An aspartate on a loop of phosphoribosyl-ATP pyrophosphatase from Pseudomonas putida marks the site studied here, and both chains of the starting antibody Fv touch it. The surrounding helices present hydrophobic, basic and acidic side chains. All structures and effects on binding described here come from computation, not experiment.

Target sequence: MSDTLNRLAEVLEERKQAAPDSSYVASLYHKGLNKILEKLGEESVETIIAAKDAQISKDYSDVIYETADLWFHSLVMLSALGQHPQAVLDELERRFGLSGHDEKAARQPSA

Starting Fv: VH: EVQLVQSGAEVKKPGSSVKVSCKASGGTFSFASYSWVRQAPGQGLEWMGAISTFNDTANYAQKFQGRVTITADESTSTAYMELSSLRSEDTAVYYCARGGLFPSIFFYWGQGTLVTVSS VL: NFMLTQPHSVSESPGKTVTISCTRSSGSIGRNSVQWYQQRPGSAPTTVIYEHDDRRSGVPDRFSGSIDSSSNSASLTISGLKTEDEADYYCQSFDRSKNTLVFGGGTKLTVL

Predicted starting complex, target first:
């Protein structure tokens, strides 16, 4: 996991204790989960639009920008629900067989 | 709560430099952006640049590129703006402003620092 | 490079409604967040609206922000105008290509 993702998770957790309106993230926590989910939906639509535009323009800077906003608000959602982004990485690893080590461990006798 | 307290007013001669400080208190200094915005007498707000304490990267408005340096000192929770080669049109109130991880939104402003450049 | 254009001044009577426009010269107004700042004489600016239409805590609900994609503009609307609303108002947005911030020229609101 990149250092950026870990640092973002740390900041998002810290901002739960910040005063309302002390930052954008603090304002989202104060307004509640429904507001966070609204922003997530908006960024999803913006990402789709940016991707369609990039097919024509061949300029991918906007799709990268909107994808970053989508990931950011997804992290805020997870943090608001008490979940760390590592939980998502663990689920992806389970699905794609990247945890082949864990499958082998499950078949082996106790070590 | 976060408070931004700036250094006091300065009177400078043309051709010199000025360095204005902005001390943050009441919150985490890191993982934020600190912008500098100036206002000449009777004029509007003009963004000069910012530093992100997330990755220690500074960005400057093209007009000030080469004359302005923005830095941050985490040990003292202080952001700085230094403007060199001063001219009379640099006479202005200089504000610091704090954003979160995204530098586009300011939630806190310093009180302003008057810099007077007179010959 | 883009500019944010505001009227130089607007005036209106107490109790009425005023709208201050902020027109973006290039790039979409809706793709970048728009903030509104209020500045009373001799004071630092304060944030009243962020993210197009979100009010800062403590800002009266008679202040509202909006976006109009067809005119590529943002608007600050103040209803039930009070004399204490007399101030300069600035819009601000982001230049993604240069990673820089841009302020509008400012609008002086006079309450007659």

HC and LC denote the binder's heavy and light chains, each numbered sequentially. Every trial modifies the parent, the best design up to that point.

Trial 1 makes the replacement LC R31->S, and computed binding goes down. This CDR-L1 arginine forms salt bridges with target D53 and D62. Serine lacks both its reach and its charge, which may explain why the variant cannot be placed reliably on the target.

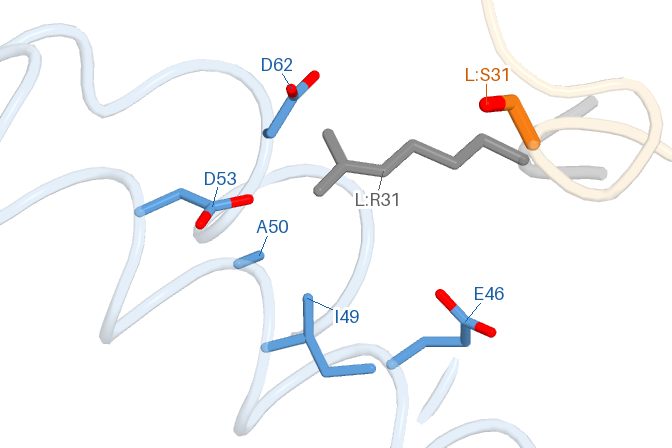
LC R31->S near target E46, D53 and D62, with the old side chain gray, the new one orange and target residues blue. In every panel, a dashed line is a polar contact in that particular model; some don't hold up in repeat predictions, and the text doesn't count them.

Trial 2, HC T53->E + HC F54->Y + LC R31->T, ranks about the same as the parent. In CDR-H2, HC E53 makes no lasting contact, while HC Y54 stays against target R7, exchanges L8 for V11 and hydrogen bonds to the T4 backbone. LC T31 gives up the arginine's salt bridges. New packing of HC F29 against target E14, R15 and S22 may compensate.

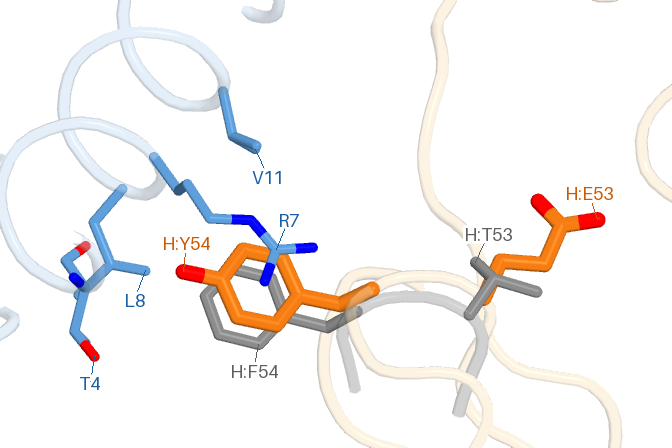
HC T53->E + HC F54->Y beside target T4, R7, L8 and V11.

With HC F31->E in trial 3, predicted affinity rises. Like the phenylalanine, the CDR-H1 glutamate rests on target V11 and hydrogen bonds through its backbone to R15, but it also sits near the like charge of E14. These local contacts do not explain the gain. Elsewhere, HC R98 is no longer close to the repelling target R15, and LC R31 gains a salt bridge to target E66. This variant becomes the parent.

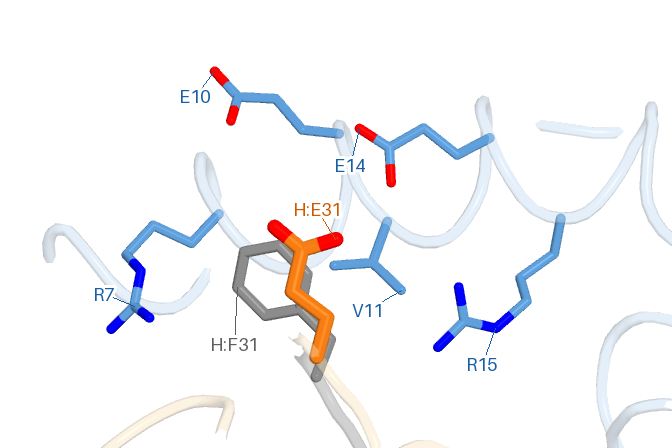
HC F31->E with target R7, V11, E14 and R15.

Trial 4 combines HC F54->K + HC G100->Y + HC L101->E, and the modelled interaction gets much weaker. In the parent, HC F54 lies against target R7, L8 and V11, and HC L101 of CDR-H3 against target V11 and F72. Placing charges on this largely hydrophobic surface is probably costly, and the tyrosine may crowd target S23. No dependable pose emerges to separate these effects.

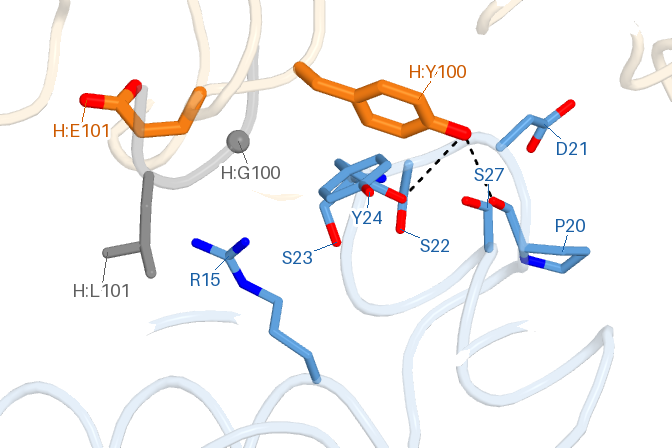
HC G100->Y + HC L101->E near target R15 and P20 through Y24.

In trial 5, HC D56->G + HC L101->F + LC H52->D has a negative predicted effect. HC F101 keeps the leucine's contact with target F72 but loses V11, suggesting that the ring fits less well. The other two positions have no steady hold on the target before or after, although indirect effects remain possible.

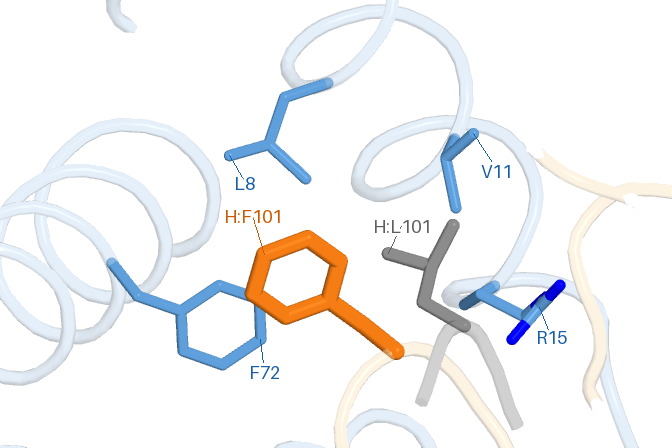
HC L101->F among target L8, V11, R15 and F72.

Trial 6 introduces LC Y50->R, which ranks worse. The framework tyrosine lies against target S27, whereas arginine forms a salt bridge with D21 and a hydrogen bond to the P20 backbone. Among other shifts, LC N32 loses its hydrogen bond to target Y65. The new ion pair apparently does not repay what is lost.

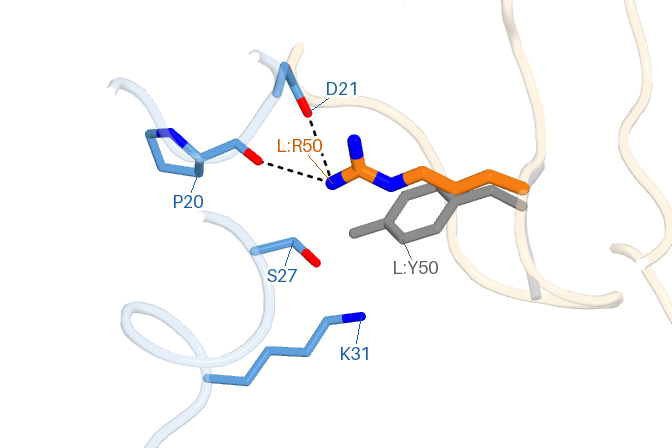
LC Y50->R with target P20, D21, S27 and K31.

For HC Y108->H + LC D54->W + LC R96->K in trial 7, computed binding goes up. In CDR-L2, LC D54 forms a salt bridge with target K31, while the tryptophan spreads across Y24, S27, L28, K31, K35 and K39. Lysines have long hydrocarbon stems that can support an aromatic ring, so this packing is a plausible source of the gain, though it is not isolated here. HC H108 stays on target S22, and LC K96 retains target Y65 and E66 but loses D62. All three replacements carry forward.

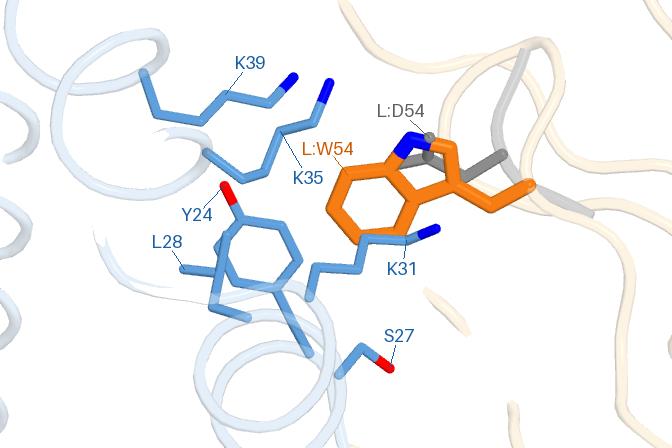
LC D54->W among target Y24, S27, L28, K31, K35 and K39.

Trial 8 applies HC T28->S + LC W54->D + LC K96->R, and predicted affinity falls sharply. The replacements remove the tryptophan's broad packing and alter HC T28, which hydrogen bonds to target E14. The resulting pose is uncertain. Both LC residues are present in earlier parents, so their return does not readily explain a loss this large.

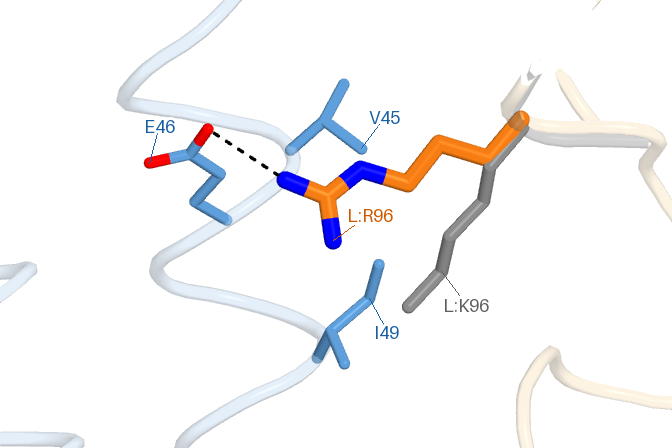
LC K96->R near target V45, E46 and I49, with the parent superimposed on the variant's pose.

Trial 9, HC F54->V + HC F107->W + LC W54->Q, ranks far worse. Valine and glutamine remove the rings that cover the target's R7 to V11 stretch and its lysine-rich patch, while tryptophan enlarges the CDR-H3 residue lying along target D21 to Y24. Lost packing is a likely cause, but the variant has no trustworthy pose to confirm it.

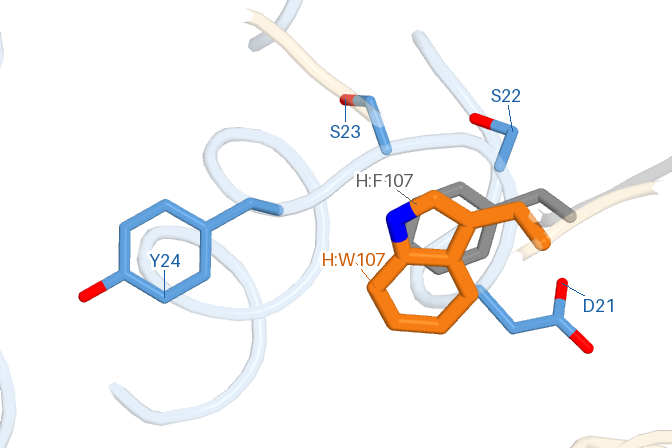
HC F107->W beside target D21, S22, S23 and Y24.

With HC E31->W + LC W54->M + LC R56->D in trial 10, the predicted effect is strongly negative. In the parent, LC R56 holds target D21 through a salt bridge and a hydrogen bond to its backbone, and an aspartate would be expected to repel it. The loss of the LC W54 ring and the added bulk near target V11 may also contribute. The new contacts cannot be assigned with confidence.

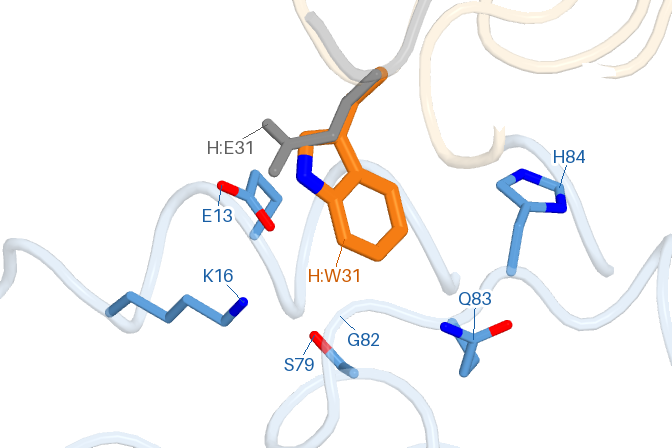
HC E31->W near target E13, K16, Q83 and H84, with the parent overlaid on the variant's pose.

Trial 11 makes HC E31->A + LC W54->D + LC K96->R, and computed binding is essentially unchanged. HC A31 keeps the contacts with target V11 and R15 without placing a negative charge beside E14. LC R96 regains target D62, while LC D54 touches only target K31 and K35. Gains at the first two of these positions may offset the loss of tryptophan. The variant differs from that of trial 8 only at HC 28 and 31, so the outcome with these LC residues depends on CDR-H1.

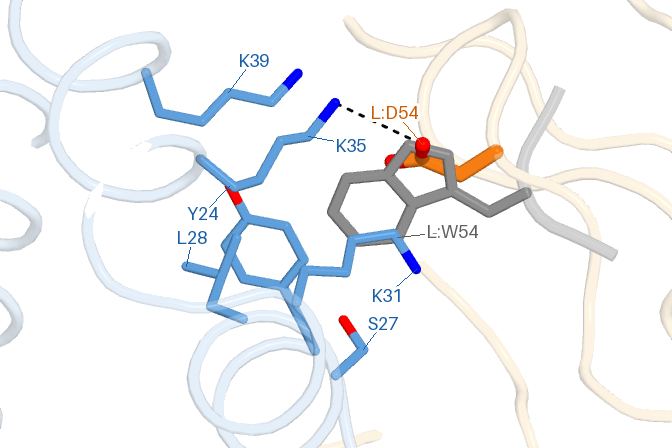
LC W54->D facing target Y24, L28, K31, K35 and K39.

In trial 12, HC L101->G + LC R31->S + LC F94->Y leaves predicted affinity about level. Glycine gives up target V11 and F72, serine loses salt bridges to E46 and E66, and LC Y94 stays against target Y65. Meanwhile HC E31 pairs with target R7, and the HC G100 backbone bonds to target R15. These adjustments may balance the losses, and the parent is retained.

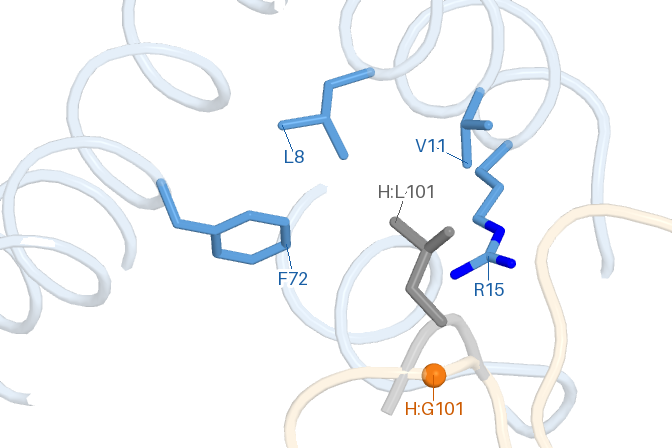
HC L101->G with target L8, V11, R15 and F72.

Trial 13 combines HC F29->L + HC E31->A + LC K96->R, and the modelled interaction gets stronger. Alanine again removes the like charge near target E14, and the CDR-L3 arginine bridges both D62 and E66, as its broad guanidinium group is suited to do. HC L29 has no steady contact, but HC L101 gains target L8 and LC N32 regains its bond to target Y65. The advantage over trial 11 may come from keeping LC W54, although HC L29 also differs. This design becomes the parent.

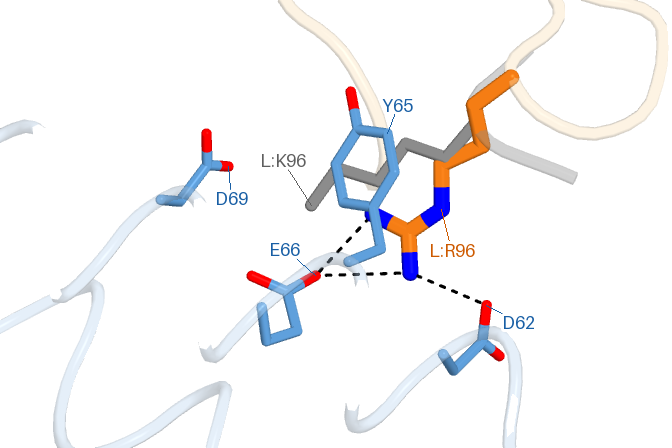
LC K96->R beside target D62, Y65, E66 and D69.

Trial 14, HC L101->G + LC R31->S + LC W54->D, ranks worse. Glycine abandons target L8, V11 and F72, and serine loses D62. LC D54 forms salt bridges with target K31, K35 and K39, yet these do not rescue the design. Since the first two replacements are tolerated in trial 12, the result suggests that the lysine patch favors aromatic packing over charge pairing, though the backgrounds differ.

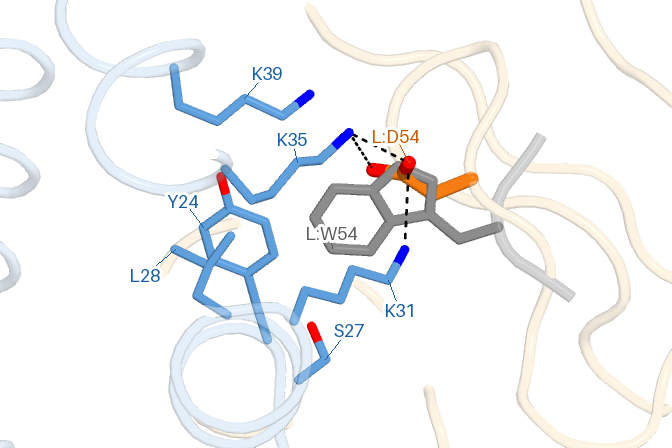
LC W54->D among target Y24, S27, L28, K31, K35 and K39.

The predicted effect of HC H108->Y in trial 15 is neutral. Either ring rests against target S22 at the end of CDR-H3, and the parent keeps histidine. This single reversal suggests that histidine contributes little to the gain in trial 7.

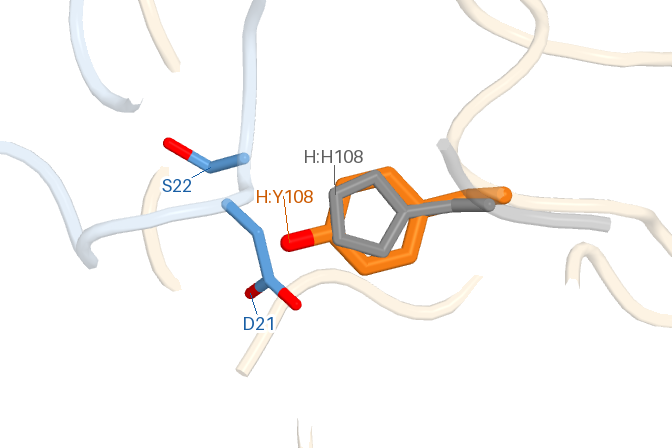
HC H108->Y next to target D21 and S22.

For HC F107->L + LC Y50->S + LC R56->K in trial 16, computed binding goes down steeply. All three parent residues converge on target D21: HC F107 lies along it and the following residues, LC Y50 hydrogen bonds to it and to target S27, and LC R56 bonds to its backbone. Shrinking them together probably loosens the grip on this loop, and no reliable pose is found.

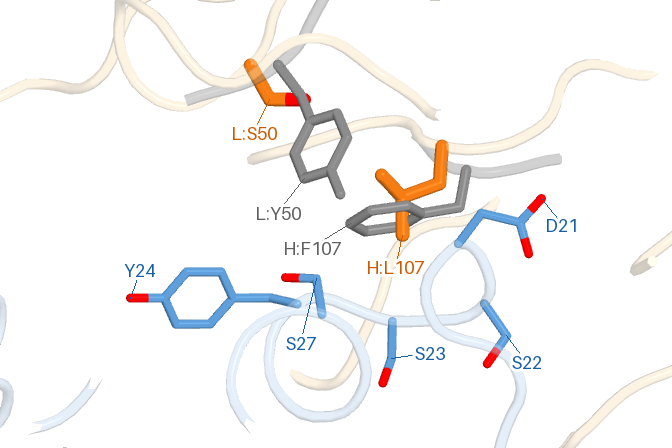
HC F107->L + LC Y50->S around target D21 through Y24 and S27.

Trial 17 applies HC S30->N + HC F107->W + LC R96->F, and predicted affinity falls. HC N30 preserves a backbone hydrogen bond to target R15. HC W107 covers the same residues as phenylalanine, although LC Y50 loses its bond to target D21 and its packing against S27. LC F96 still touches target Y65 but cannot form salt bridges with D62 and E66, a likely part of the cost.

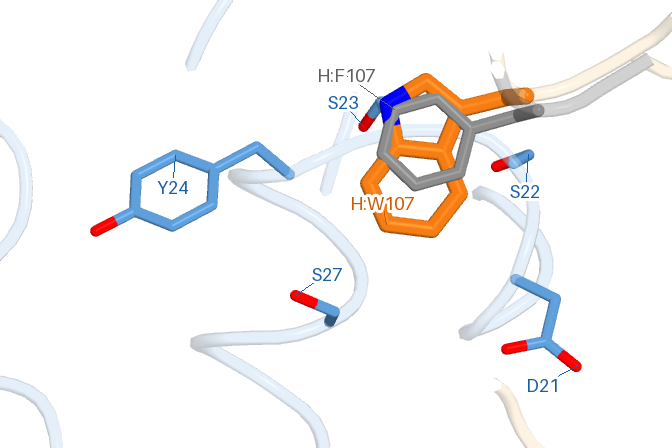
HC F107->W alongside target D21, S22, S23, Y24 and S27.

The best design overall comes from trial 13. It differs from the start by HC F29->L + HC F31->A + HC Y108->H + LC D54->W and ranks far better, with moderate confidence in its predicted interface.

Final Fv: VH: EVQLVQSGAEVKKPGSSVKVSCKASGGTLSAASYSWVRQAPGQGLEWMGAISTFNDTANYAQKFQGRVTITADESTSTAYMELSSLRSEDTAVYYCARGGLFPSIFFHWGQGTLVTVSS VL: NFMLTQPHSVSESPGKTVTISCTRSSGSIGRNSVQWYQQRPGSAPTTVIYEHDWRRSGVPDRFSGSIDSSSNSASLTISGLKTEDEADYYCQSFDRSKNTLVFGGGTKLTVL

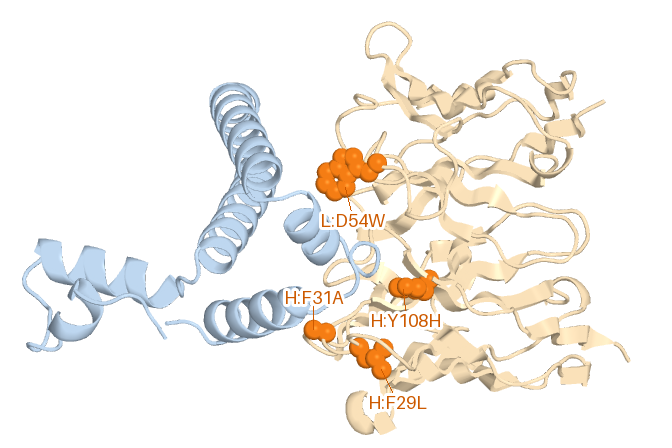
The final complex, with the target pale blue, the binder pale orange and side chains that differ from the start as orange spheres.

The predictions favor a binder that surrounds the target's D21 loop, using an aromatic ring at HC F107 and hydrogen bonds from LC Y50, R56 and S57. Histidine and tyrosine serve about equally at HC 108. The neighboring patch of target Y24, L28 and the lysines appears to prefer tryptophan at LC 54, with LC E51 supplying a salt bridge to target K39. The surface formed by target L8, V11 and F72 suits hydrophobic side chains at HC F54, L101 and F102, with a small neutral residue at HC 31. Arginines at LC 31 and 96 complement the acidic region around target D62 and E66.

The predictions argue against charges at HC 54 and 101, an acid at LC 56, arginine at LC 50, and trimming several loop contacts at once, although most of this evidence comes from combined replacements. Loss of LC R31, LC W54 or HC L101 is sometimes tolerated when other contacts form, but no variant lacking one of them improves on a parent that has it.